Biochemist: The target is a C-type lectin domain-containing protein from Lacertinae, possibly just one domain of it.

Target sequence: MMPRPWFSPGRTFQDQKGDCRTPYLVSQKMGFVTYFSLCLLGILVSSPAKATCPNGWLENQGNCYAYIEKMMTWADAEVDCQSYGRGVHLASILNQKECSIVAKYILAQQKTRTDVWIGLYDPLQNRKWKWADNSPFNFASWNANQPGLFVPVANKFCVELREQKDFEKWDAVTCKEKNAFVCKQSP

Starting binder: MSFEDFPSVENPEAARFVLELYERMIRRFIETGRYSRAEARQGALEWLSEQHPELAAEVRRREAA

The predicted pose of the binder on its target:
Amino acid sequence: MMPRPWFSPGRTFQDQKGDCRTPYLVSQKMGFVTYFSLCLLGILVSSPAKATCPNGWLENQGNCYAYIEKMMTWADAEVDCQSYGRGVHLASILNQKECSIVAKYILAQQKTRTDVWIGLYDPLQNRKWKWADNSPFNFASWNANQPGLFVPVANKFCVELREQKDFEKWDAVTCKEKNAFVCKQSP
Amino acid sequence: MSFEDFPSVENPEAARFVLELYERMIRRFIETGRYSRAEARQGALEWLSEQHPELAAEVRRREAA
């Protein structure tokens, strides 16, 4: 019962050169002639330029999403998202279609009903909302009377998706609240 | 870097929140084993420059000293 990764785990000869390694996934039974011909033609496969999402992540329109059911403050959640890889942050939601898709994804994934962090916050505490991934802020789905139009709301500098609104609507709340969260990776 | 003294920033409370994020990112990036200390700091500082330019300028100045 040997894990025999001799078919190139450290068999770095061909892998480290990084040439025509894509056909490695096609079939191991192809003959050398066929294999070399596919490489020499250089026109066999145009790999899609899209990013491949990590296992278990939702793919939508070139972005990858993960619902993380860890109860964290906004700051801890953002750092947790960034630890998954380059360009991963608490999710931005940039239009109505993305809003609906993320909401349905959370509904399908959530085991314990709770509100959910997204990447919108006020880093300067000057009432100017900003996405943690630096996306332009020109779409919002605020819940009724949000982000606090009539009463000055001290310390509500972070934004959550409301479970009571099926994650379609946003509330501004204190960043110290502990919520589950959605990470997003953009290409 | 110490988070105590940022007298040049307009809102010290906001700056402290974002500085804590910056420092946690560096620690977490190093803990993944994928980044050198320099790479982790560079990535976190690029993010900080986008999120809080005034604080990022101060952090750059102090790290150059």
């Amino acid at each position: 019962m040997m894990p025999r990764p001799w078919f190139s785990p450290g068999r770095t000869f061909q892998d480290q050169k990084g040439d025509c390694r894509t056909p490695y996934l096609v079939s191991q039974k192809m003959g050398f002639v066929t294999y070399f011909s596919l490489c020499l033609l250089g026109i066999l496969v145009s790999s899609p330029a899209k990013a491949t999402c990590p296992n278990g992540w939702l793919e939508n329109q070139g972005n990858c999403y993960a619902y993380i059911e860890k109860m964290m403050t906004w700051a801890d959640a953002e750092v947790d998202c960034q630890s998954y890889g380059r360009g991963v942050h608490l999710a931005s939601i940039l239009n109505q279609k993305e809003c609906s898709i993320v909401a349905k994804y959370i509904l399908a994934q959530q085991k314990t009903r709770t509100d959910v962090w997204i990447g919108l916050y006020d880093p300067l505490q000057n009432r100017k909302w900003k996405w943690a991934d630096n996306s332009p802020f020109n779409f919002a789905s605020w819940n009724a009377n949000q982000p606090g139009l009539f009463v000055p709301v001290a310390n509500k500098f972070c934004v959550e998706l409301r479970e009571q609104k099926d994650f379609e609507k946003w509330d501004a709340v204190t960043c110290k609240e502990k919520n589950a969260f959605v990470c997003k990776q953009s290409p | 870097m110490s988070f105590e003294d940022f007298p040049s920033v307009e809102n010290p409370e906001a700056a402290r929140f974002v500085l804590e994020l910056y420092e946690r990112m560096i620690r977490r990036f190093i803990e993944t084993g994928r980044y050198s200390r320099a790479e982790a700091r560079q990535g976190a500082l690029e993010w900080l420059s986008e999120q809080h330019p005034e604080l990022a300028a101060e952090v750059r100045r102090r790290e150059a000293a």

Structural biologist: All the structures and binding effects here come from a predictive model, not from laboratory measurements.

Biochemist: What does p.Leu21Ser, in the binder's first helix, do?

Structural biologist: Predicted binding is far weaker. Leu21 rests against Ala75 on a target helix, and with serine the model cannot place the binder reliably. A small polar side chain probably leaves that nonpolar spot uncovered.

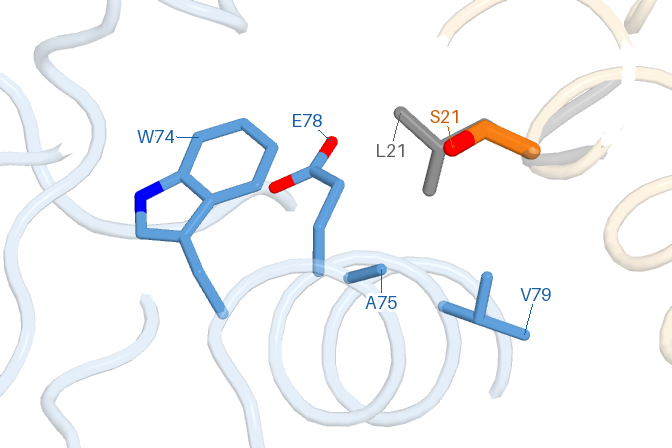
The p.Leu21Ser variant laid onto the earlier pose near target Ala75 and Val79, with the old side chain gray, the new one orange and target residues blue. Each close-up shows one of several predicted models, with close polar atoms joined by dashes; the description keeps to bonds found in a majority of the models.

Biochemist: What about p.Ala14Leu with p.Phe17Met, on the same helix?

Structural biologist: The pair underperforms badly in silico. Ala14 lies against target loop residues Leu124 and Gln125, while Phe17 meets the target's Trp74, Ala75, Tyr121 and Cys175. The variant's placement is uncertain. Leucine may crowd the loop, or methionine may replace the ring poorly, but this round cannot separate them.

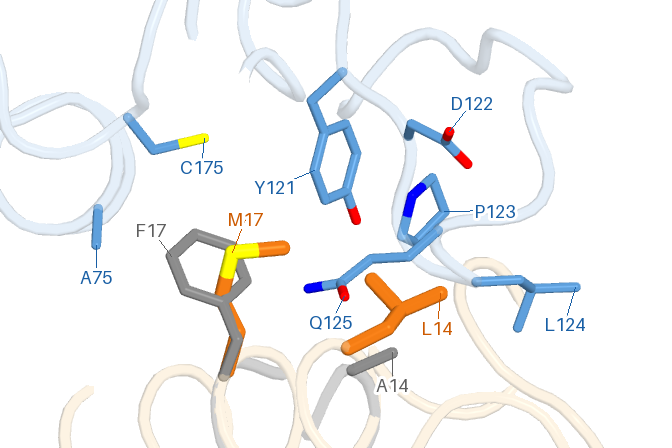
Swaps p.Ala14Leu and p.Phe17Met, overlaid on the earlier pose beside target Ala75, Tyr121, Leu124 and Gln125.

Biochemist: And p.Trp47Leu, in the second helix?

Structural biologist: That binder is much less likely to bind, by the model. Trp47 hydrogen-bonds to the backbone of target Ala132, and no dependable complex emerges without it. Leucine lacks both the indole's donor and its broad surface, and either loss could matter.

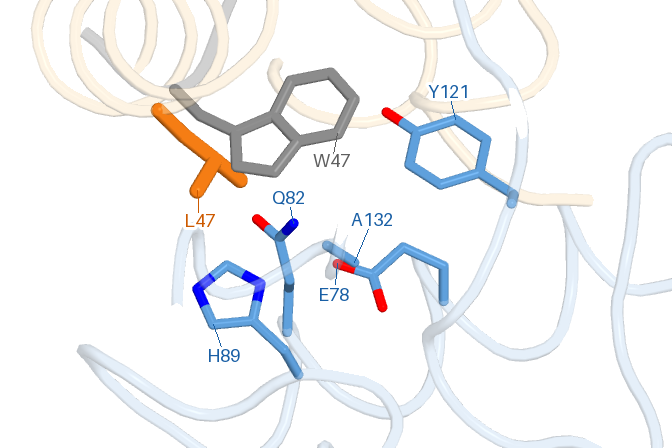
The p.Trp47Leu variant superimposed on the earlier pose, with target Glu78, Tyr121 and Ala132.

Biochemist: How do p.Asn11Ser and p.Ala14Gln fare together?

Structural biologist: Predicted binding weakens sharply. Asn11, in a binder loop, only grazes target Leu124 and Gln125, where Ala14 sits snugly, and the variant finds no convincing position. Both rounds that enlarge residue 14 go badly, hinting at limited room, though each includes another swap.

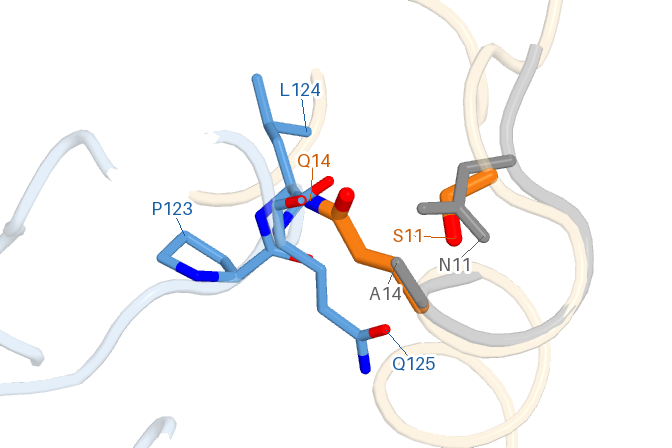
Swaps p.Asn11Ser and p.Ala14Gln, laid onto the earlier pose by target Pro123, Leu124 and Gln125.

Biochemist: What does p.Phe17Met do alone?

Structural biologist: It underperforms in silico, again without a trustworthy arrangement. Flexible methionine probably cannot match the flat ring against target Tyr121 and its neighbours. The drop is smaller than with the earlier pair, suggesting that p.Ala14Leu adds a penalty there.

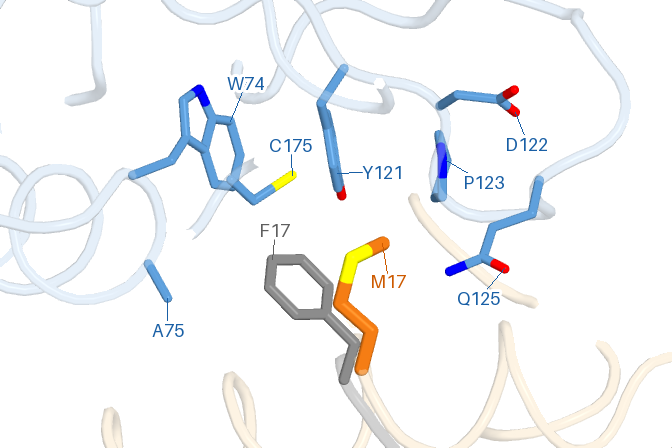
The p.Phe17Met swap among target Trp74, Ala75, Tyr121 and Cys175.

Biochemist: And p.Asn11Leu?

Structural biologist: By the model, it is less likely to bind. Its docking is uncertain, and Asn11's faint contact with target Leu124 and Gln125 hardly explains that. Asparagine often caps the start of a helix, so the cost might lie within the binder.

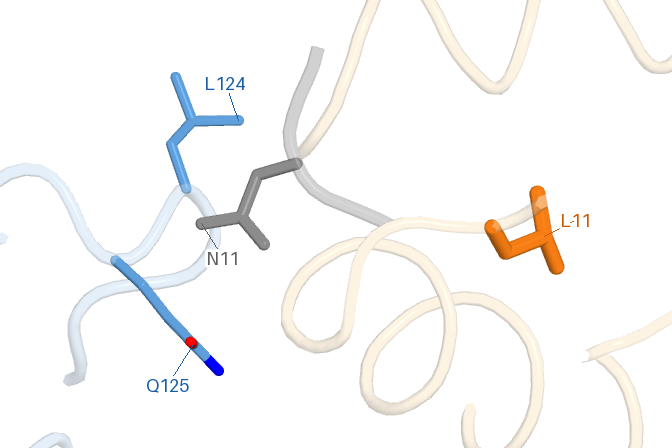
The p.Asn11Leu variant overlaid on the earlier pose, next to target Leu124 and Gln125.

Biochemist: What comes of p.Glu13Ala with p.Val18Met, both in the first helix?

Structural biologist: Predicted binding is far stronger, and this becomes the incumbent. Residue 13 just skims target Gln125 either way. Val18 touches target Pro123, whereas the longer Met18 also reaches Tyr121. Elsewhere, binder Met25 gains target Val79 and binder Trp47 gains target Glu78, while binder Phe17 loses target Trp74. Fuller nonpolar coverage by methionine is a plausible cause, but neither swap is isolated.

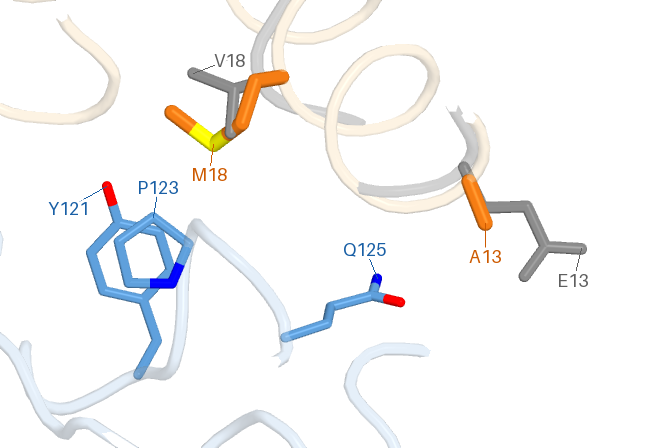
Swaps p.Glu13Ala and p.Val18Met, with target Tyr121, Pro123 and Gln125.

Biochemist: What happens with p.Leu21Ser on this background?

Structural biologist: It underperforms the incumbent by a wide margin in silico. Where leucine leans on target Ala75, serine only brushes Ala75 and Val79, and binder Trp47 loses target Glu78. Seeing this drop on both backgrounds suggests that position 21 needs hydrophobic bulk.

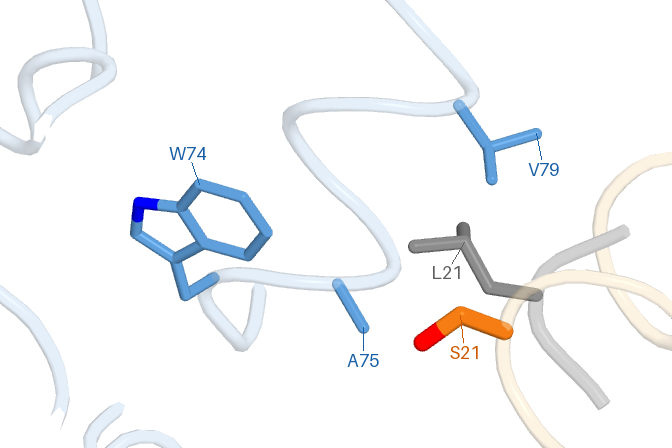
The p.Leu21Ser swap facing target Trp74, Ala75 and Val79.

Biochemist: And p.Arg24Asn, a turn further along?

Structural biologist: Predicted binding is essentially unchanged, so the incumbent stays. Arg24 forms a salt bridge with target Asp76 and touches Val79, while short, neutral asparagine scarcely reaches either. Binder Leu21 picks up target Val79, and binder Arg28 comes near the like-charged target Lys70. The bridge seems dispensable, or its loss is offset.

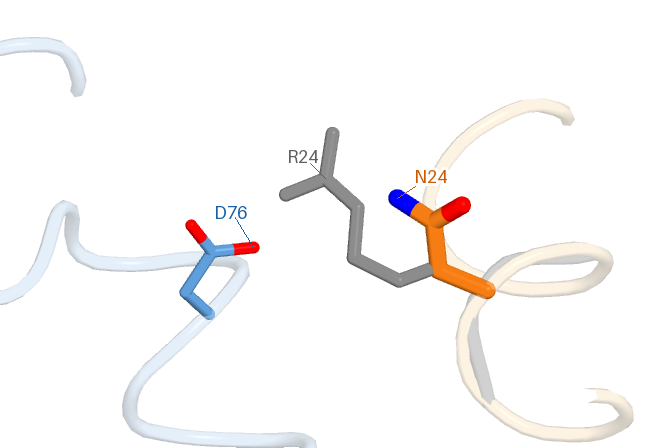
The p.Arg24Asn swap near target Asp76, with the old binder laid onto the new pose.

Biochemist: What about p.Phe29Tyr, also in the first helix?

Structural biologist: The model makes it less likely to bind. Phe29 lies against target Gln82, and tyrosine hydrogen-bonds to that residue instead. Meanwhile binder Met25 loses target Val79, and binder Trp47 loses target Glu78. Accommodating the hydroxyl may shift the binder, costing more than the bond returns.

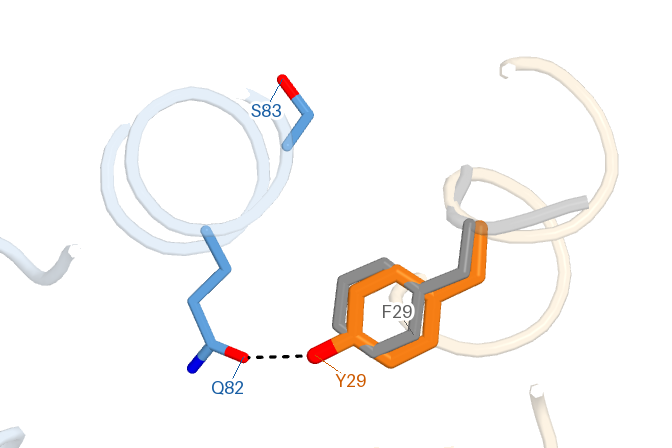
The p.Phe29Tyr swap beside target Gln82 and Ser83.

Biochemist: How does p.Gln51Trp do, in the second helix?

Structural biologist: Far weaker binding is predicted. Gln51 nestles among target Tyr121, Lys130 and Ala132, hydrogen-bonding to Tyr121 and the backbone of Trp131 and Ala132. With tryptophan, the model settles on no clear complex. The bulky ring probably cannot reproduce what a slender amide does as both donor and acceptor.

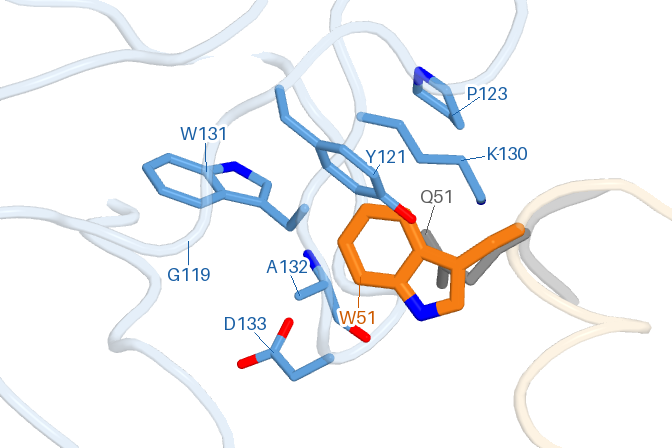
The p.Gln51Trp variant set onto the earlier pose, amid target Tyr121, Lys130, Trp131 and Ala132.

Biochemist: And p.Arg24Lys?

Structural biologist: It outperforms in silico and becomes the incumbent. Lysine keeps the salt bridge to target Asp76 but gives up arginine's contact with Val79. Since asparagine does about as well as arginine, charge alone is no explanation. Lysine may form the bridge more comfortably, though the contacts don't establish that.

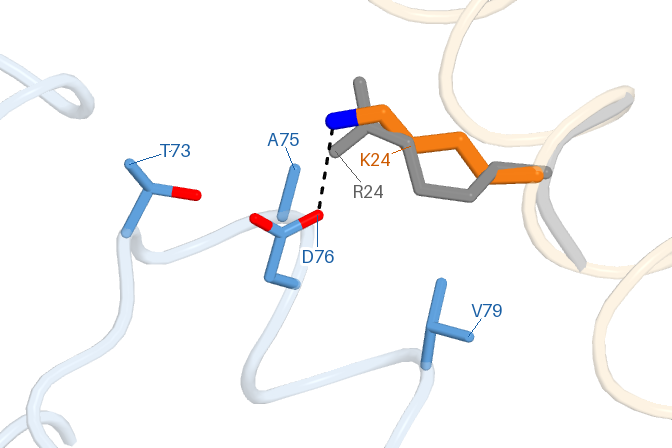
The p.Arg24Lys swap with target Asp76 and Val79.

Biochemist: What does p.Gly43Leu do, in the second helix?

Structural biologist: It is about as likely to bind, by the model, and is not kept. Glycine makes no consistent contact with the target, while leucine reaches target Arg86. Touching a flexible, charged side chain at the margin apparently adds little.

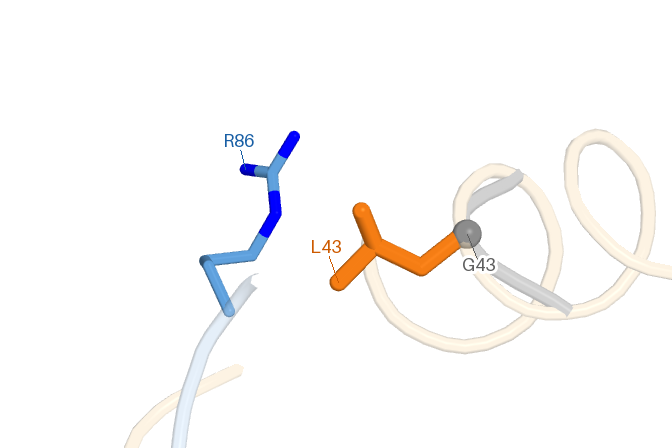
The p.Gly43Leu swap next to target Arg86.

Biochemist: What about p.Tyr35Glu with p.Gln51Leu?

Structural biologist: Together they fall far behind the incumbent in silico. Tyr35, in a binder loop, has no regular target partner, whereas Gln51 hydrogen-bonds to target Tyr121 and the Ala132 backbone. The variant cannot be positioned with confidence. Leucine's inability to make those bonds is a likely cause, consistent with the tryptophan result, but changing Tyr35 could also disturb the binder's fold.

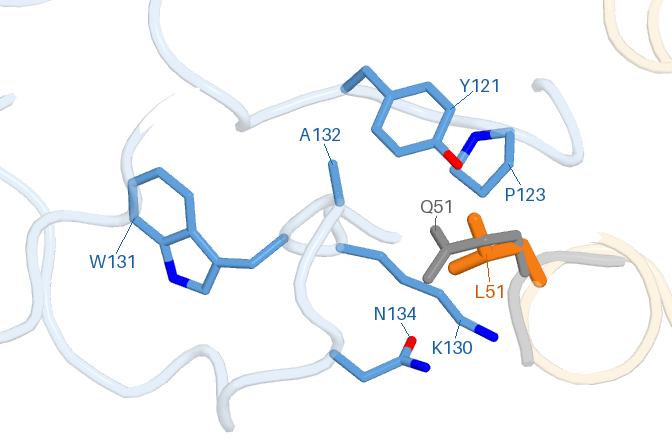
The p.Gln51Leu swap near target Tyr121, Lys130 and Ala132.

Biochemist: And p.Ala13Gln with p.Arg34Leu?

Structural biologist: Predicted binding holds level, and the incumbent remains. Ala13 hardly reaches target Gln125, while glutamine lies against it and hydrogen-bonds to both Gln125 and target Asn155. In the binder's loop, Leu34 loses the bond Arg34 makes to the backbone of target Ser83. Gain and loss may cancel, or both may be minor.

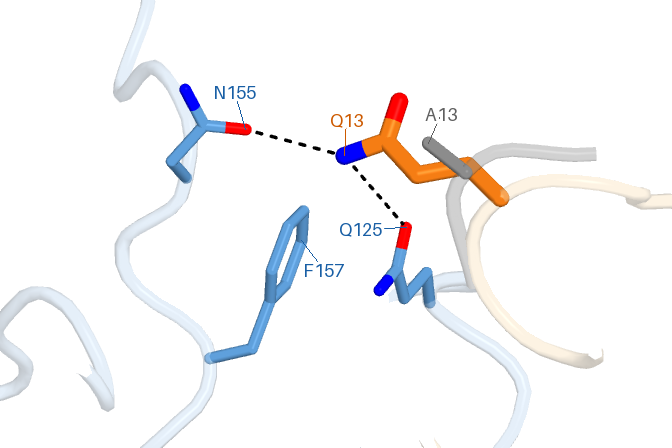
The p.Ala13Gln swap with target Gln125, Asn155 and Phe157.

Biochemist: Which design comes out best overall?

Structural biologist: The one carrying p.Glu13Ala, p.Val18Met and p.Arg24Lys. Its predicted binding is far stronger than the starting binder's, and its interface is modelled with confidence.

Final binder: MSFEDFPSVENPAAARFMLELYEKMIRRFIETGRYSRAEARQGALEWLSEQHPELAAEVRRREAA

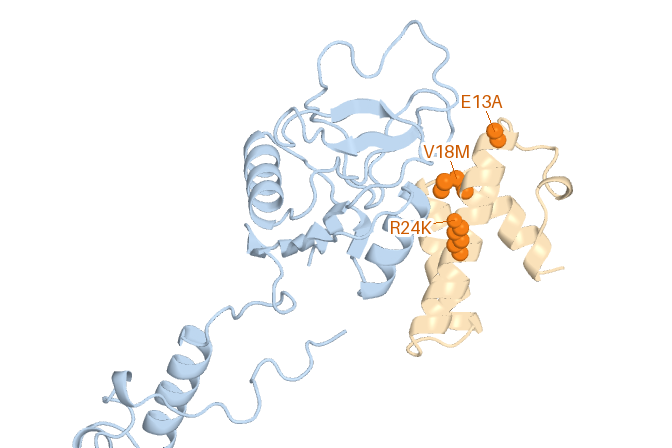
The whole final complex, with the target pale blue, the binder pale orange and side chains that differ from the start as orange spheres.

Biochemist: So what does this target want from a binder?

Structural biologist: The predictions favor a nonpolar face on the binder's first helix, spanning the target's Ala75 helix and Tyr121 loop. That means aromatic Phe17, bulky Leu21 and probably a long side chain like Met18, with residue 14 perhaps best left small. Further along, Phe29 is preferred to tyrosine against target Gln82, and lysine is the best residue tried at 24, opposite target Asp76. Binder Met25 and Arg28 also meet that target helix, Arg28 pairing with Asp80, but neither is varied.

On the second helix, the model favors Trp47 and Gln51, both hydrogen-bonding to the backbone of target Ala132. It disfavors leucine at 47 or 11, serine at 21, methionine at 17, and bulky or nonpolar replacements at 51. Extra peripheral contacts, as from binder positions 13 and 43, bring no net predicted gain in these rounds, so preserving the central packing and hydrogen bonds comes first.